# Mutating a nanobody against CMP-N,N'-diacetyllegionaminic acid synthase

The target is a bacterial enzyme, CMP-N,N'-diacetyllegionaminic acid synthase, and the sequence used may be just one domain of it.

Target: MNILFTLCGRAGSKGVKGKNARDFLDVPLVWYSMANIFLYMEKYAGNDDIKIVLNTDSEPLMNLVSRVKEVPVTIIHREESLAGDKVPKVAVILDNLNKAEESFAQKFDMVVDLDITSPLRTVQDVKNAIDRKKQRNDVDVVYSVAPSRRNPYFNMVKEENGFFCKAIPSNFTTRQEAPVFYDMNASIYAYSPDALRNKEHSTFFNSGCDAVVMADTGILDIDSEEDYELMQVIAKYLFENNEAFKESFIKANSWK

Starting nanobody: QVQLVESGGGLVQAGGSLRLSCAASGFDFRFYGMYWYRQAPGKEREWVAAISSNGSDTRYADSVKGRFTISRDNAKNTVYLQMNSLKPEDTAVYYCNVIPGYIGGGRDPYWGQGTQVTVSA

Backbone model:
């Protein structure tokens, strides 16, 4: 199977200046995702052909990624037309796919995007997403989720007309009566190449989706300086107490 | 620096054969696809053939399919074009090409100097 891994990062990120090129527990943030790819190639890829691209306009990020010889990453400079805040992420992923097919002169069966700002991910999480997409070749995407602590039928509220009310009205009196909900954590997306080419990008996730469940780490990605600091506290705990998270850290740290 | 050096061109009669070589350096050859293009006098450069990084996928323009074979030797950092049953319309300068990334600045595709193939009637 031909698998394309994608890493995407902008220089001009919201909330945290230069976050894609910053250290996380003294290791470049992007190296955590690269460690997941390395461990996947080592343990689970078998005879699969793995190619890896970075789509970015950040020269510091290009330099950090290029330092890692064990994970050969091809650089794709972010097109100006794809740099806007209103551009769907799947449009960037499609640009990666098209350019990767040209650079490698091959087609891909799956495109796996790993979010650079979600460093709390295990190689088993990556494996689970890829395996589910192989089993569910009828879906357009398999993405990662975490169990939600909130439920729109029970304990989420909205402000409307000067009052607060339940996000979705119901007669439910207990949590067990409501459907189970999950949070998309933006960590892993395993795409169908045909869906990337043919499906409307602005509504891509409205149908044809399946999911894999990851651990709830409390903070799902890095969007503020506070997120950045708190996630490092959580990560230190996980790396000391959980072998699967520790494995990713040890590998990423070995590239220093 | 990426360098591509084509060789093996020459003069041949129609129906004949030639084998072109392209020696590559300055990038990790085994990770990228390689391409052959050609440009006849007064015409635009046109795609001829492509080969994936491990050689498992090959593609050809309709005008050369069945007559030309692309191959590669990753140990020698070399891509080849075997051209059989040559026709006068195959007369062109042949270029090998690689795209080891899309970094911008007009240097994304890299081209060799080309090798002349002339097919006489």
């Amino acid at each position: 199977m031909n698998i394309l891994f994608t890493l995407c990062g902008r220089a001009g990120s919201k909330g945290v200046k230069g976050k894609n090129a910053r250290d996380f527990l003294d290791v470049p943030l992007v190296w955590y995702s690269m460690a997941n790819i390395f461990l996947y190639m080592e343990k689970y890829a078998g005879n699969d052909d793995i190619k890896i691209v970075l789509n970015t306009d950040s020269e510091p990020l290009m330099n950090l990624v290029s330092r890692v010889k064990e994970v050969p990453v091809t650089i794709i400079h972010r097109e100006e037309s794809l740099a806007g805040d209103k551009v769907p992420k799947v449009a960037v992923i499609l640009d990666n796919l098209n350019k990767a097919e040209e650079s490698f002169a091959q087609k891909f069966d799956m495109v796996v995007d790993l979010d650079i700002t979600s460093p709390l991910r295990t190689v088993q999480d990556v494996k689970n997403a890829i395996d589910r997409k192989k089993q569910r070749n009828d879906v357009d995407v398999v993405y990662s989720v975490a169990p939600s602590r909130r439920n729109p039928y029970f304990n989420m509220v909205k402000e409307e007309n000067g009052f607060f009310c339940k996000a979705i009205p119901s007669n439910f009196t207990t949590r067990q009566e409501a459907p189970v909900f999950y949070d998309m954590n933006a960590s892993i997306y395993a795409y169908s190449p045909d869906a990337l080419r043919n499906k409307e990008h602005s509504t891509f996730f409205n149908s044809g989706c399946d999911a894999v469940v990851m651990a709830d780490t409390g903070i799902l990605d890095i969007d503020s300086e506070e997120d950045y600091e708190l996630m490092q506290v959580i990560a230190k705990y996980l790396f000391e107490n959980n072998e699967a998270f520790k494995e990713s850290f040890i590998k990423a740290n070995s590239w220093k | 620096q990426v360098q591509l050096v084509e060789s093996g061109g020459g003069l041949v009669q129609a129906g004949g054969s030639l084998r072109l070589s392209c020696a590559a350096s300055g990038f990790d050859f085994r990770f990228y696809g390689m391409y052959w293009y050609r440009q006849a006098p007064g015409k635009e450069r046109e795609w001829v053939a492509a080969i994936s990084s491990n050689g498992s996928d090959t593609r050809y323009a309709d005008s050369v399919k069945g007559r030309f074979t692309i191959s590669r030797d990753n140990a020698k950092n070399t891509v080849y074009l075997q051209m059989n049953s040559l026709k006068p319309e195959d007369t062109a300068v042949y270029y090998c090409n690689v795209i080891p990334g899309y970094i911008g600045g007009g240097r994304d595709p890299y081209w060799g100097q080309g090798t002349q193939v002339t097919v006489s009637a």

Numbering runs sequentially along each chain, without an antibody scheme. The target site comprises two strands (Asp49 to Ile52 and Thr74 to His77), a helical stretch from Lys99 to Phe104, and loop residues including Pro72, Ala105 and Gln106.

All structures and binding changes here come from computer prediction, not experiment. Each candidate is built from, and compared with, the incumbent, the best design so far. Mutations are always in the nanobody.

## Tyr35Lys/Ile103Asp

In CDR1, Tyr35 packs against target Glu102 and Ala105 and hydrogen-bonds to the Glu102 backbone. In CDR3, Ile103 rests on target Ile75. Predicted affinity falls sharply, and the candidate has no reliable docking. Both mutations put charges where nonpolar surfaces met, so either could be responsible.

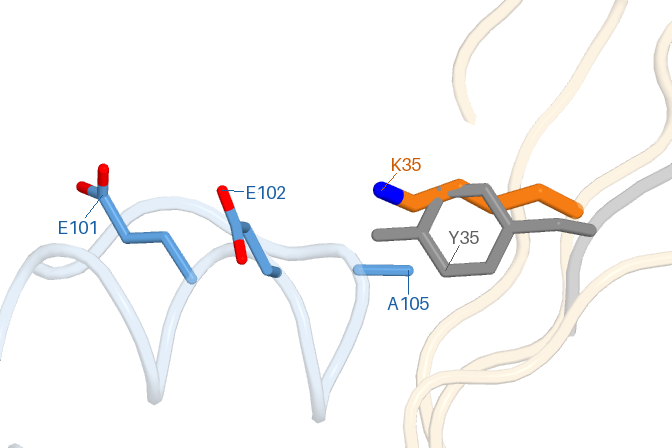
Tyr35Lys near target Glu101, Glu102 and Ala105, with the old side chain gray, the new one orange and target residues blue. The close-ups each come from a single predicted structure, whose polar contacts are dashed; the discussion ignores those that don't recur across predictions.

## Ser52Asn/Asp57Ser

Both CDR2 residues graze target Ala105 and Gln106, and Ser52 also brushes Phe104. The pair brings a steep fall in predicted affinity. No convincing complex emerges, which such faint original contacts do not explain.

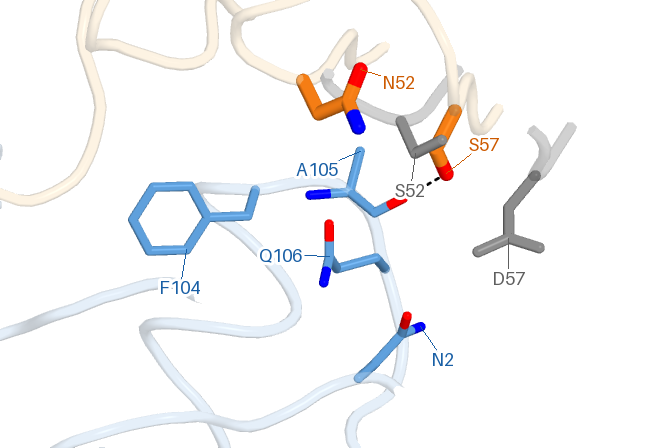
Ser52Asn/Asp57Ser with target Phe104, Ala105 and Gln106.

## Phe31Tyr/Asp57Ser

Phe31 in CDR1 lies against target Pro72, while Asp57 skims Ala105 and Gln106. Predicted affinity rises, and this candidate becomes the incumbent.

Tyr31 packs against target Lys51, Pro72 and Phe104 and hydrogen-bonds to the backbone of Ile52 and Pro72. Ser57 only grazes Ala105. Tyrosine probably supplies the gain, keeping the ring while adding a hydroxyl that can reach backbone groups, although it is not tested alone.

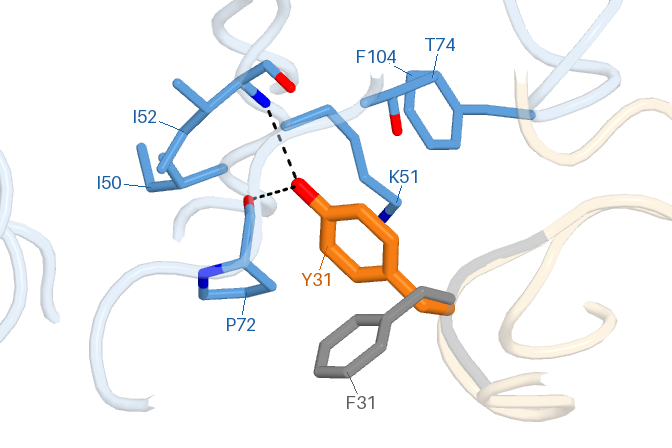
Phe31Tyr among target Lys51, Ile52, Pro72 and Phe104.

## Ala50Leu/Pro100Ala

Ala50 in CDR2 sits just within reach of target Ala105, and Pro100 in CDR3 brushes Thr74. Here predicted affinity falls a long way. Leu50 gains no contact, and Ala100 has no consistent partner. Leucine may crowd its neighbors, or losing proline may loosen CDR3, but the contacts settle neither idea.

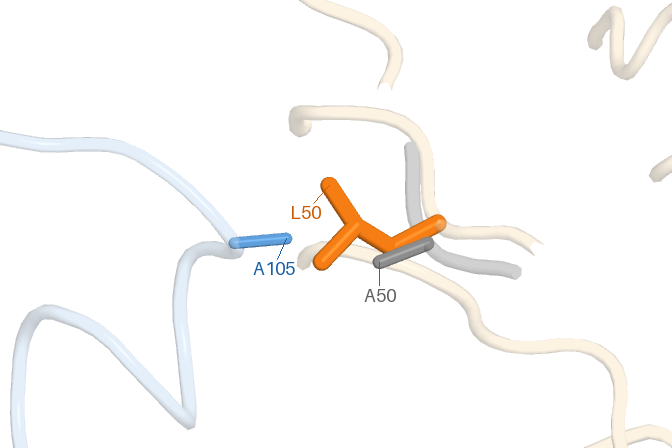
Ala50Leu beside target Ala105.

## Tyr35Ile/Ile99Val

Tyr35 contacts target Glu102 and Ala105. Ile99, in CDR3, also leans on Glu102 and makes a backbone hydrogen bond with target Ser103. The fall in predicted affinity is large, and the binding mode becomes uncertain. Shortening both side chains plausibly removes support for the helix end. Like lysine, isoleucine at 35 lacks tyrosine's ring and hydroxyl.

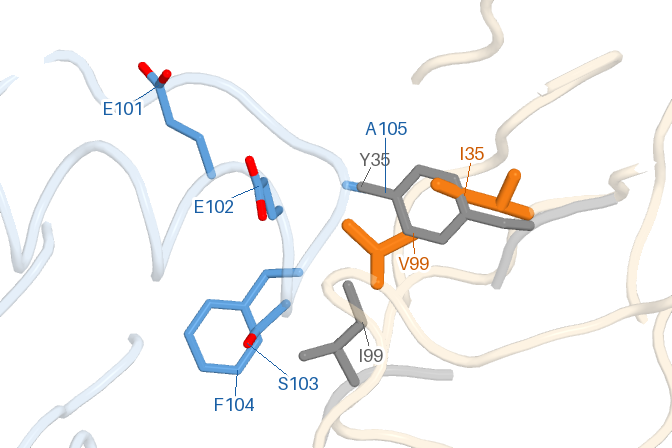
Tyr35Ile/Ile99Val, laid onto the earlier design's pose, with target Glu102, Ser103 and Ala105.

## Arg30Ser/Ser52Asn

Arg30 in CDR1 makes no lasting contact, and Ser52 lightly meets target Phe104, Ala105 and Gln106. With these mutations predicted affinity rises, and both are carried forward.

Ser30 stays clear of the target, while Asn52 packs against and hydrogen-bonds to Gln106, probably because its longer amide side chain can reach the glutamine. Asn52 and Ser57 fared badly together in the starting design, so their effect seems to depend on context, which now includes Ser30 and Tyr31.

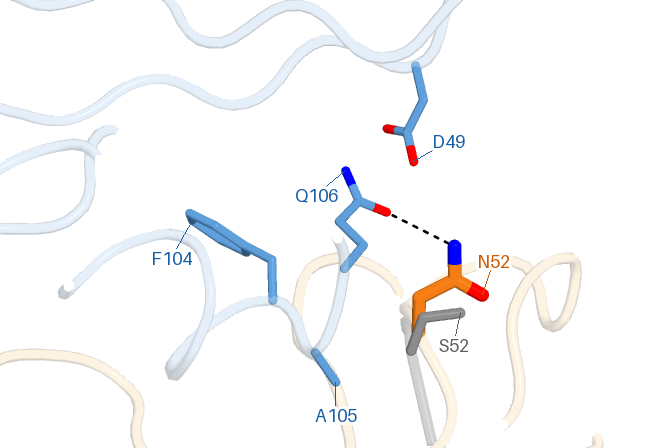
Ser52Asn near target Phe104, Ala105 and Gln106.

## Ser57Ile/Ile99Leu

Ser57 has only a glancing contact with target Ala105, whereas Ile99 engages Glu102 and Ser103. Predicted affinity falls heavily. Yet Leu99 keeps both interactions, and Ile57 merely brushes target Asn2, Ala105 and Gln106. The contacts leave the loss unexplained, though isoleucine's exact shape at 99 may matter.

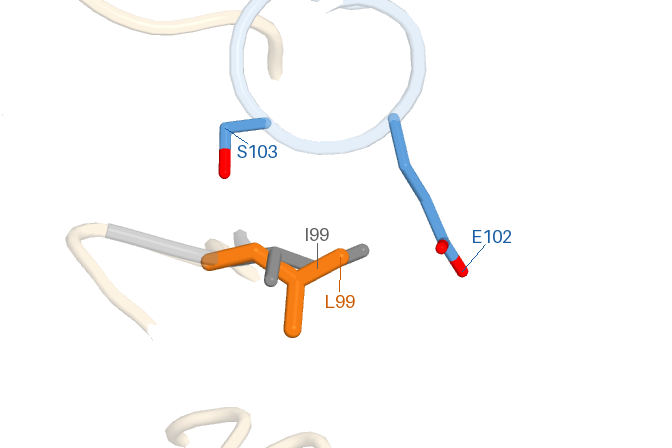
Ile99Leu with target Glu102 and Ser103.

## Ile51Val/Tyr102Asp

Ile51 in CDR2 skims target Ala105. Tyr102 in CDR3 pairs its backbone with that of target Ile75 and His77, packs against Ile76 and Lys99, and hydrogen-bonds to Glu102. The result is a fall in predicted affinity.

Val51 behaves much like isoleucine, but Asp102 retains only the backbone bond to Ile75, and nanobody Ile103 loses its packing there. A short acidic side chain probably cannot replace a ring lying between strand and helix, especially near a target glutamate.

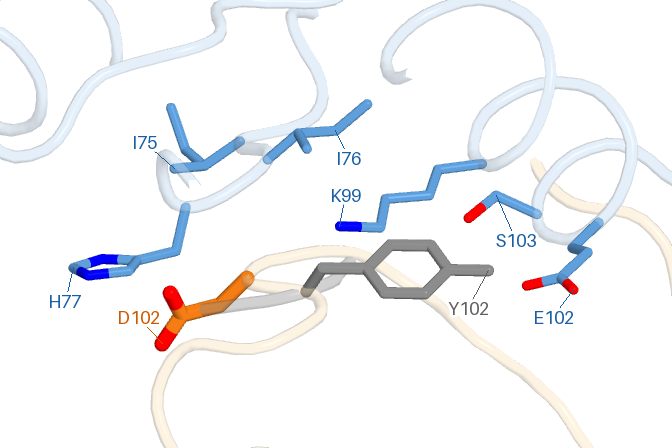
Tyr102Asp with target Ile75, Ile76, His77, Lys99 and Glu102.

## Ala50Ile/Ser57Asn

Both original residues make marginal contact with target Ala105. Predicted affinity falls far below the incumbent's. Ile50 does pack against Ala105, but Asn57 has no stable partner, and nanobody Asn52 stops packing against target Gln106. The added contact may come at the cost of disturbing CDR2.

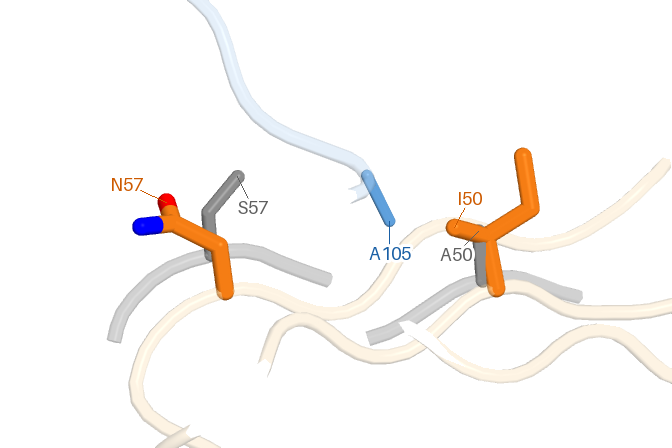
Ala50Ile/Ser57Asn beside target Ala105.

## Tyr32His/Arg107Tyr

Tyr32 in CDR1 hydrogen-bonds to target Thr74 and packs against Thr74, Ser103 and Phe104. Arg107 in CDR3 lies against target Glu102, forming a salt bridge. A large fall in predicted affinity follows.

The smaller His32 keeps the hydrogen bond but packs only against Phe104, and the uncharged Tyr107 makes no persistent contact. Nanobody Tyr102 also shifts toward target Met62 and the side of His77, giving up Ile76, Lys99 and its backbone bond to His77. Lost packing, lost charge pairing and this rearrangement could all contribute.

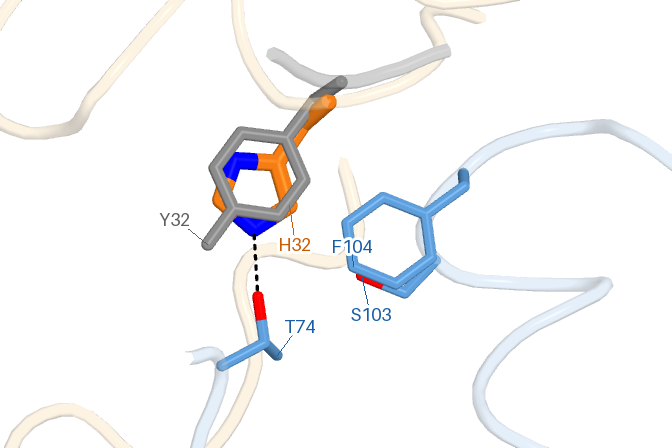
Tyr32His with target Thr74, Ser103 and Phe104.

## Asn54Val/Tyr102Gly

Asn54 in CDR2 just reaches target Asp49, while Tyr102 bridges the Ile75 to His77 strand and the helix. Predicted affinity falls drastically, with no dependable placement of the nanobody. Glycine is the likelier cause, since it removes the ring and makes a strand-pairing backbone more flexible.

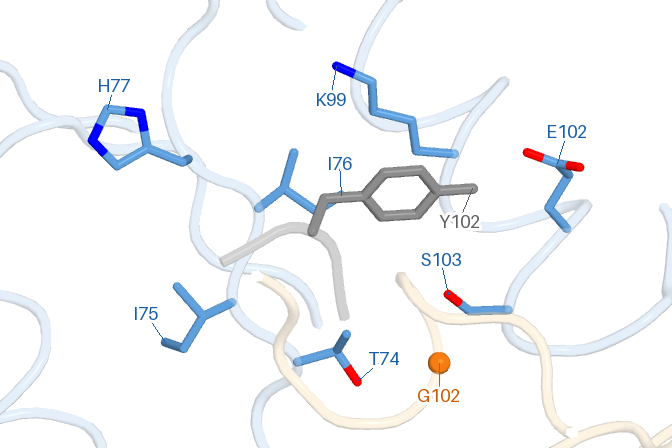
Tyr102Gly, laid onto the earlier design's pose, with target Ile75, Ile76, His77, Lys99 and Glu102.

## Tyr102Trp/Pro109Glu

Tyr102 again starts out spanning strand and helix, and Pro109 in CDR3 has no regular target contact. This time predicted affinity rises, making the candidate the new incumbent.

Trp102 preserves both backbone pairings and packs against target Ile76, Lys99 and Glu102. Hydrogen bonds to Ser103 and the Lys99 backbone replace the one to Glu102, although nanobody Ile103 no longer packs against target Ile75. Glu109 stays off the interface, so the broader indole ring, with its NH donor, is the likelier source of the gain.

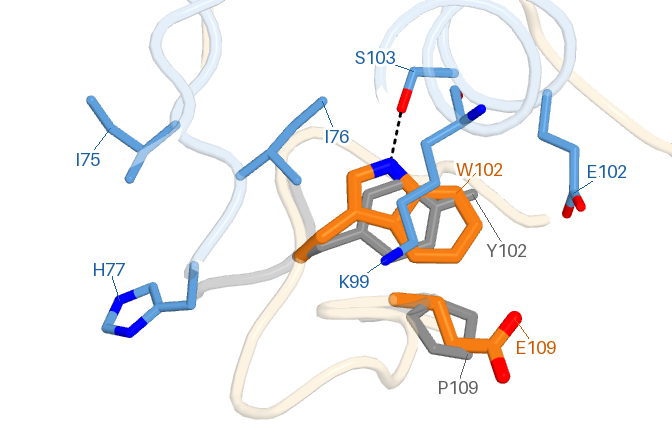
Tyr102Trp/Pro109Glu with target Ile75, Ile76, His77, Lys99, Glu102 and Ser103.

## Ala50Ser/Ser53Arg

Ala50 grazes target Ala105, and Ser53 in CDR2 hydrogen-bonds to target Lys51. Predicted affinity falls steeply, and no trustworthy complex forms. Arginine would put bulk and positive charge beside that lysine. However, every candidate replacing Ala50 has fared badly, so Ser50 may share the blame.

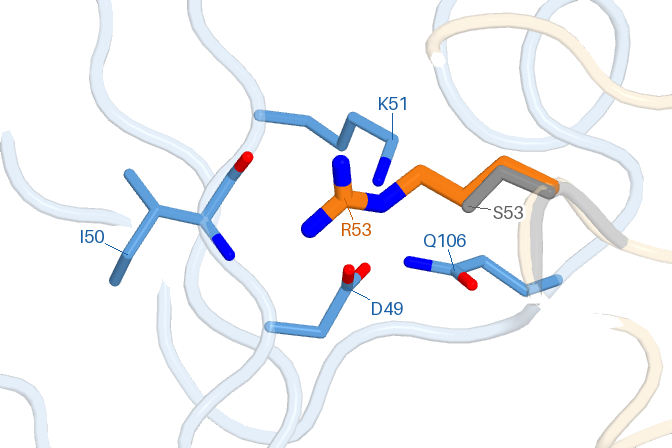
Ser53Arg, laid onto the earlier design's pose, near target Asp49, Lys51 and Gln106.

## Asp28Glu/Ile103Val

Asp28 in CDR1 brushes target Pro72, and Ile103 now only skims His77. Predicted affinity is essentially unchanged, and the incumbent stays. Glu28 makes no steady contact and Val103 still skims His77, as might be expected of conservative mutations at the rim.

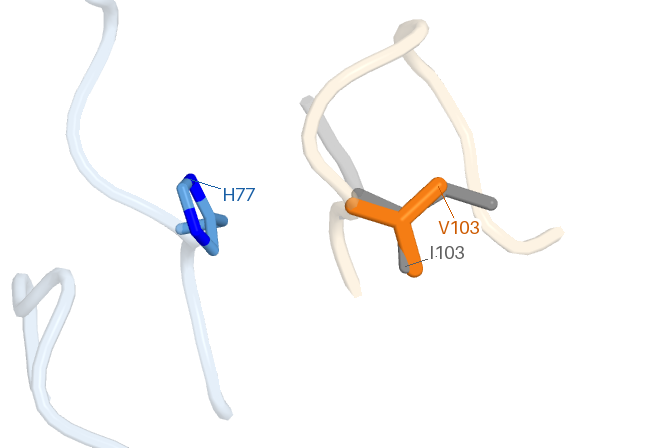
Ile103Val beside target His77.

## Asp28Trp/Gly104His

Asp28 and CDR3's Gly104 lightly touch target Pro72 and His77, respectively. Predicted affinity holds about level, so neither mutation is kept. Trp28 grazes target Lys69 and Pro72, and His104 grazes His77. Both positions seem open enough to accept a ring without burying it.

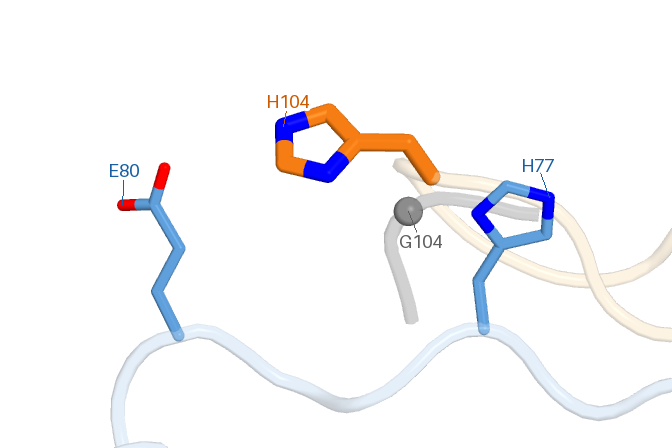
Gly104His near target His77 and Glu80.

## The final design

The best design is the Tyr102Trp/Pro109Glu candidate, which carries Arg30Ser/Phe31Tyr/Ser52Asn/Asp57Ser/Tyr102Trp/Pro109Glu in all. Its predicted affinity is far above the starting nanobody's, and its interface is modelled with confidence.

Final nanobody: QVQLVESGGGLVQAGGSLRLSCAASGFDFSYYGMYWYRQAPGKEREWVAAINSNGSSTRYADSVKGRFTISRDNAKNTVYLQMNSLKPEDTAVYYCNVIPGWIGGGRDEYWGQGTQVTVSA

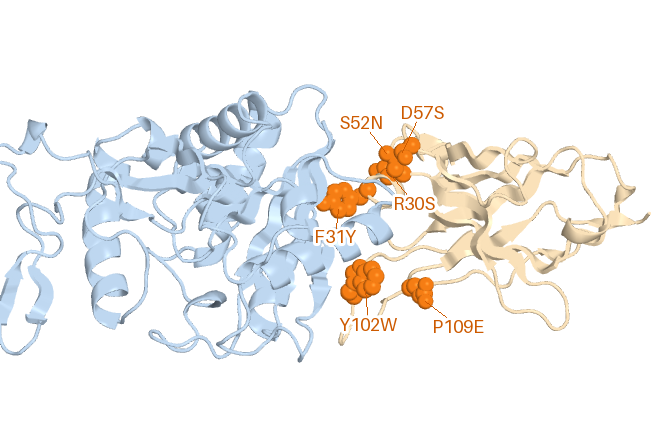
The final complex, with the target pale blue, the nanobody pale orange and side chains that differ from the start as orange spheres.

## What this target wants

The predictions favor aromatic side chains that both pack and hydrogen-bond. On the nanobody, that means Tyr31 by target Pro72, Tyr32 by Thr74 and Phe104, Tyr35 at the helix end, and Trp102 between strand and helix. Backbone pairing accompanies them, from nanobody Trp102 to target Ile75 and His77, and from nanobody Gly33 to target Ser103.

Around this core, they favor keeping nanobody Ile99 and positively charged Arg107 against target Glu102, with small polar residues in CDR2: Asn52 for target Gln106 and Ser53 for target Lys51. Nanobody positions 28, 103 and 104 tolerate some variation.

They disfavor shrinking the contact aromatics, replacing Ala50, enlarging Ser57, or putting arginine at 53. Because every candidate changes two residues, each of these preferences remains an inference.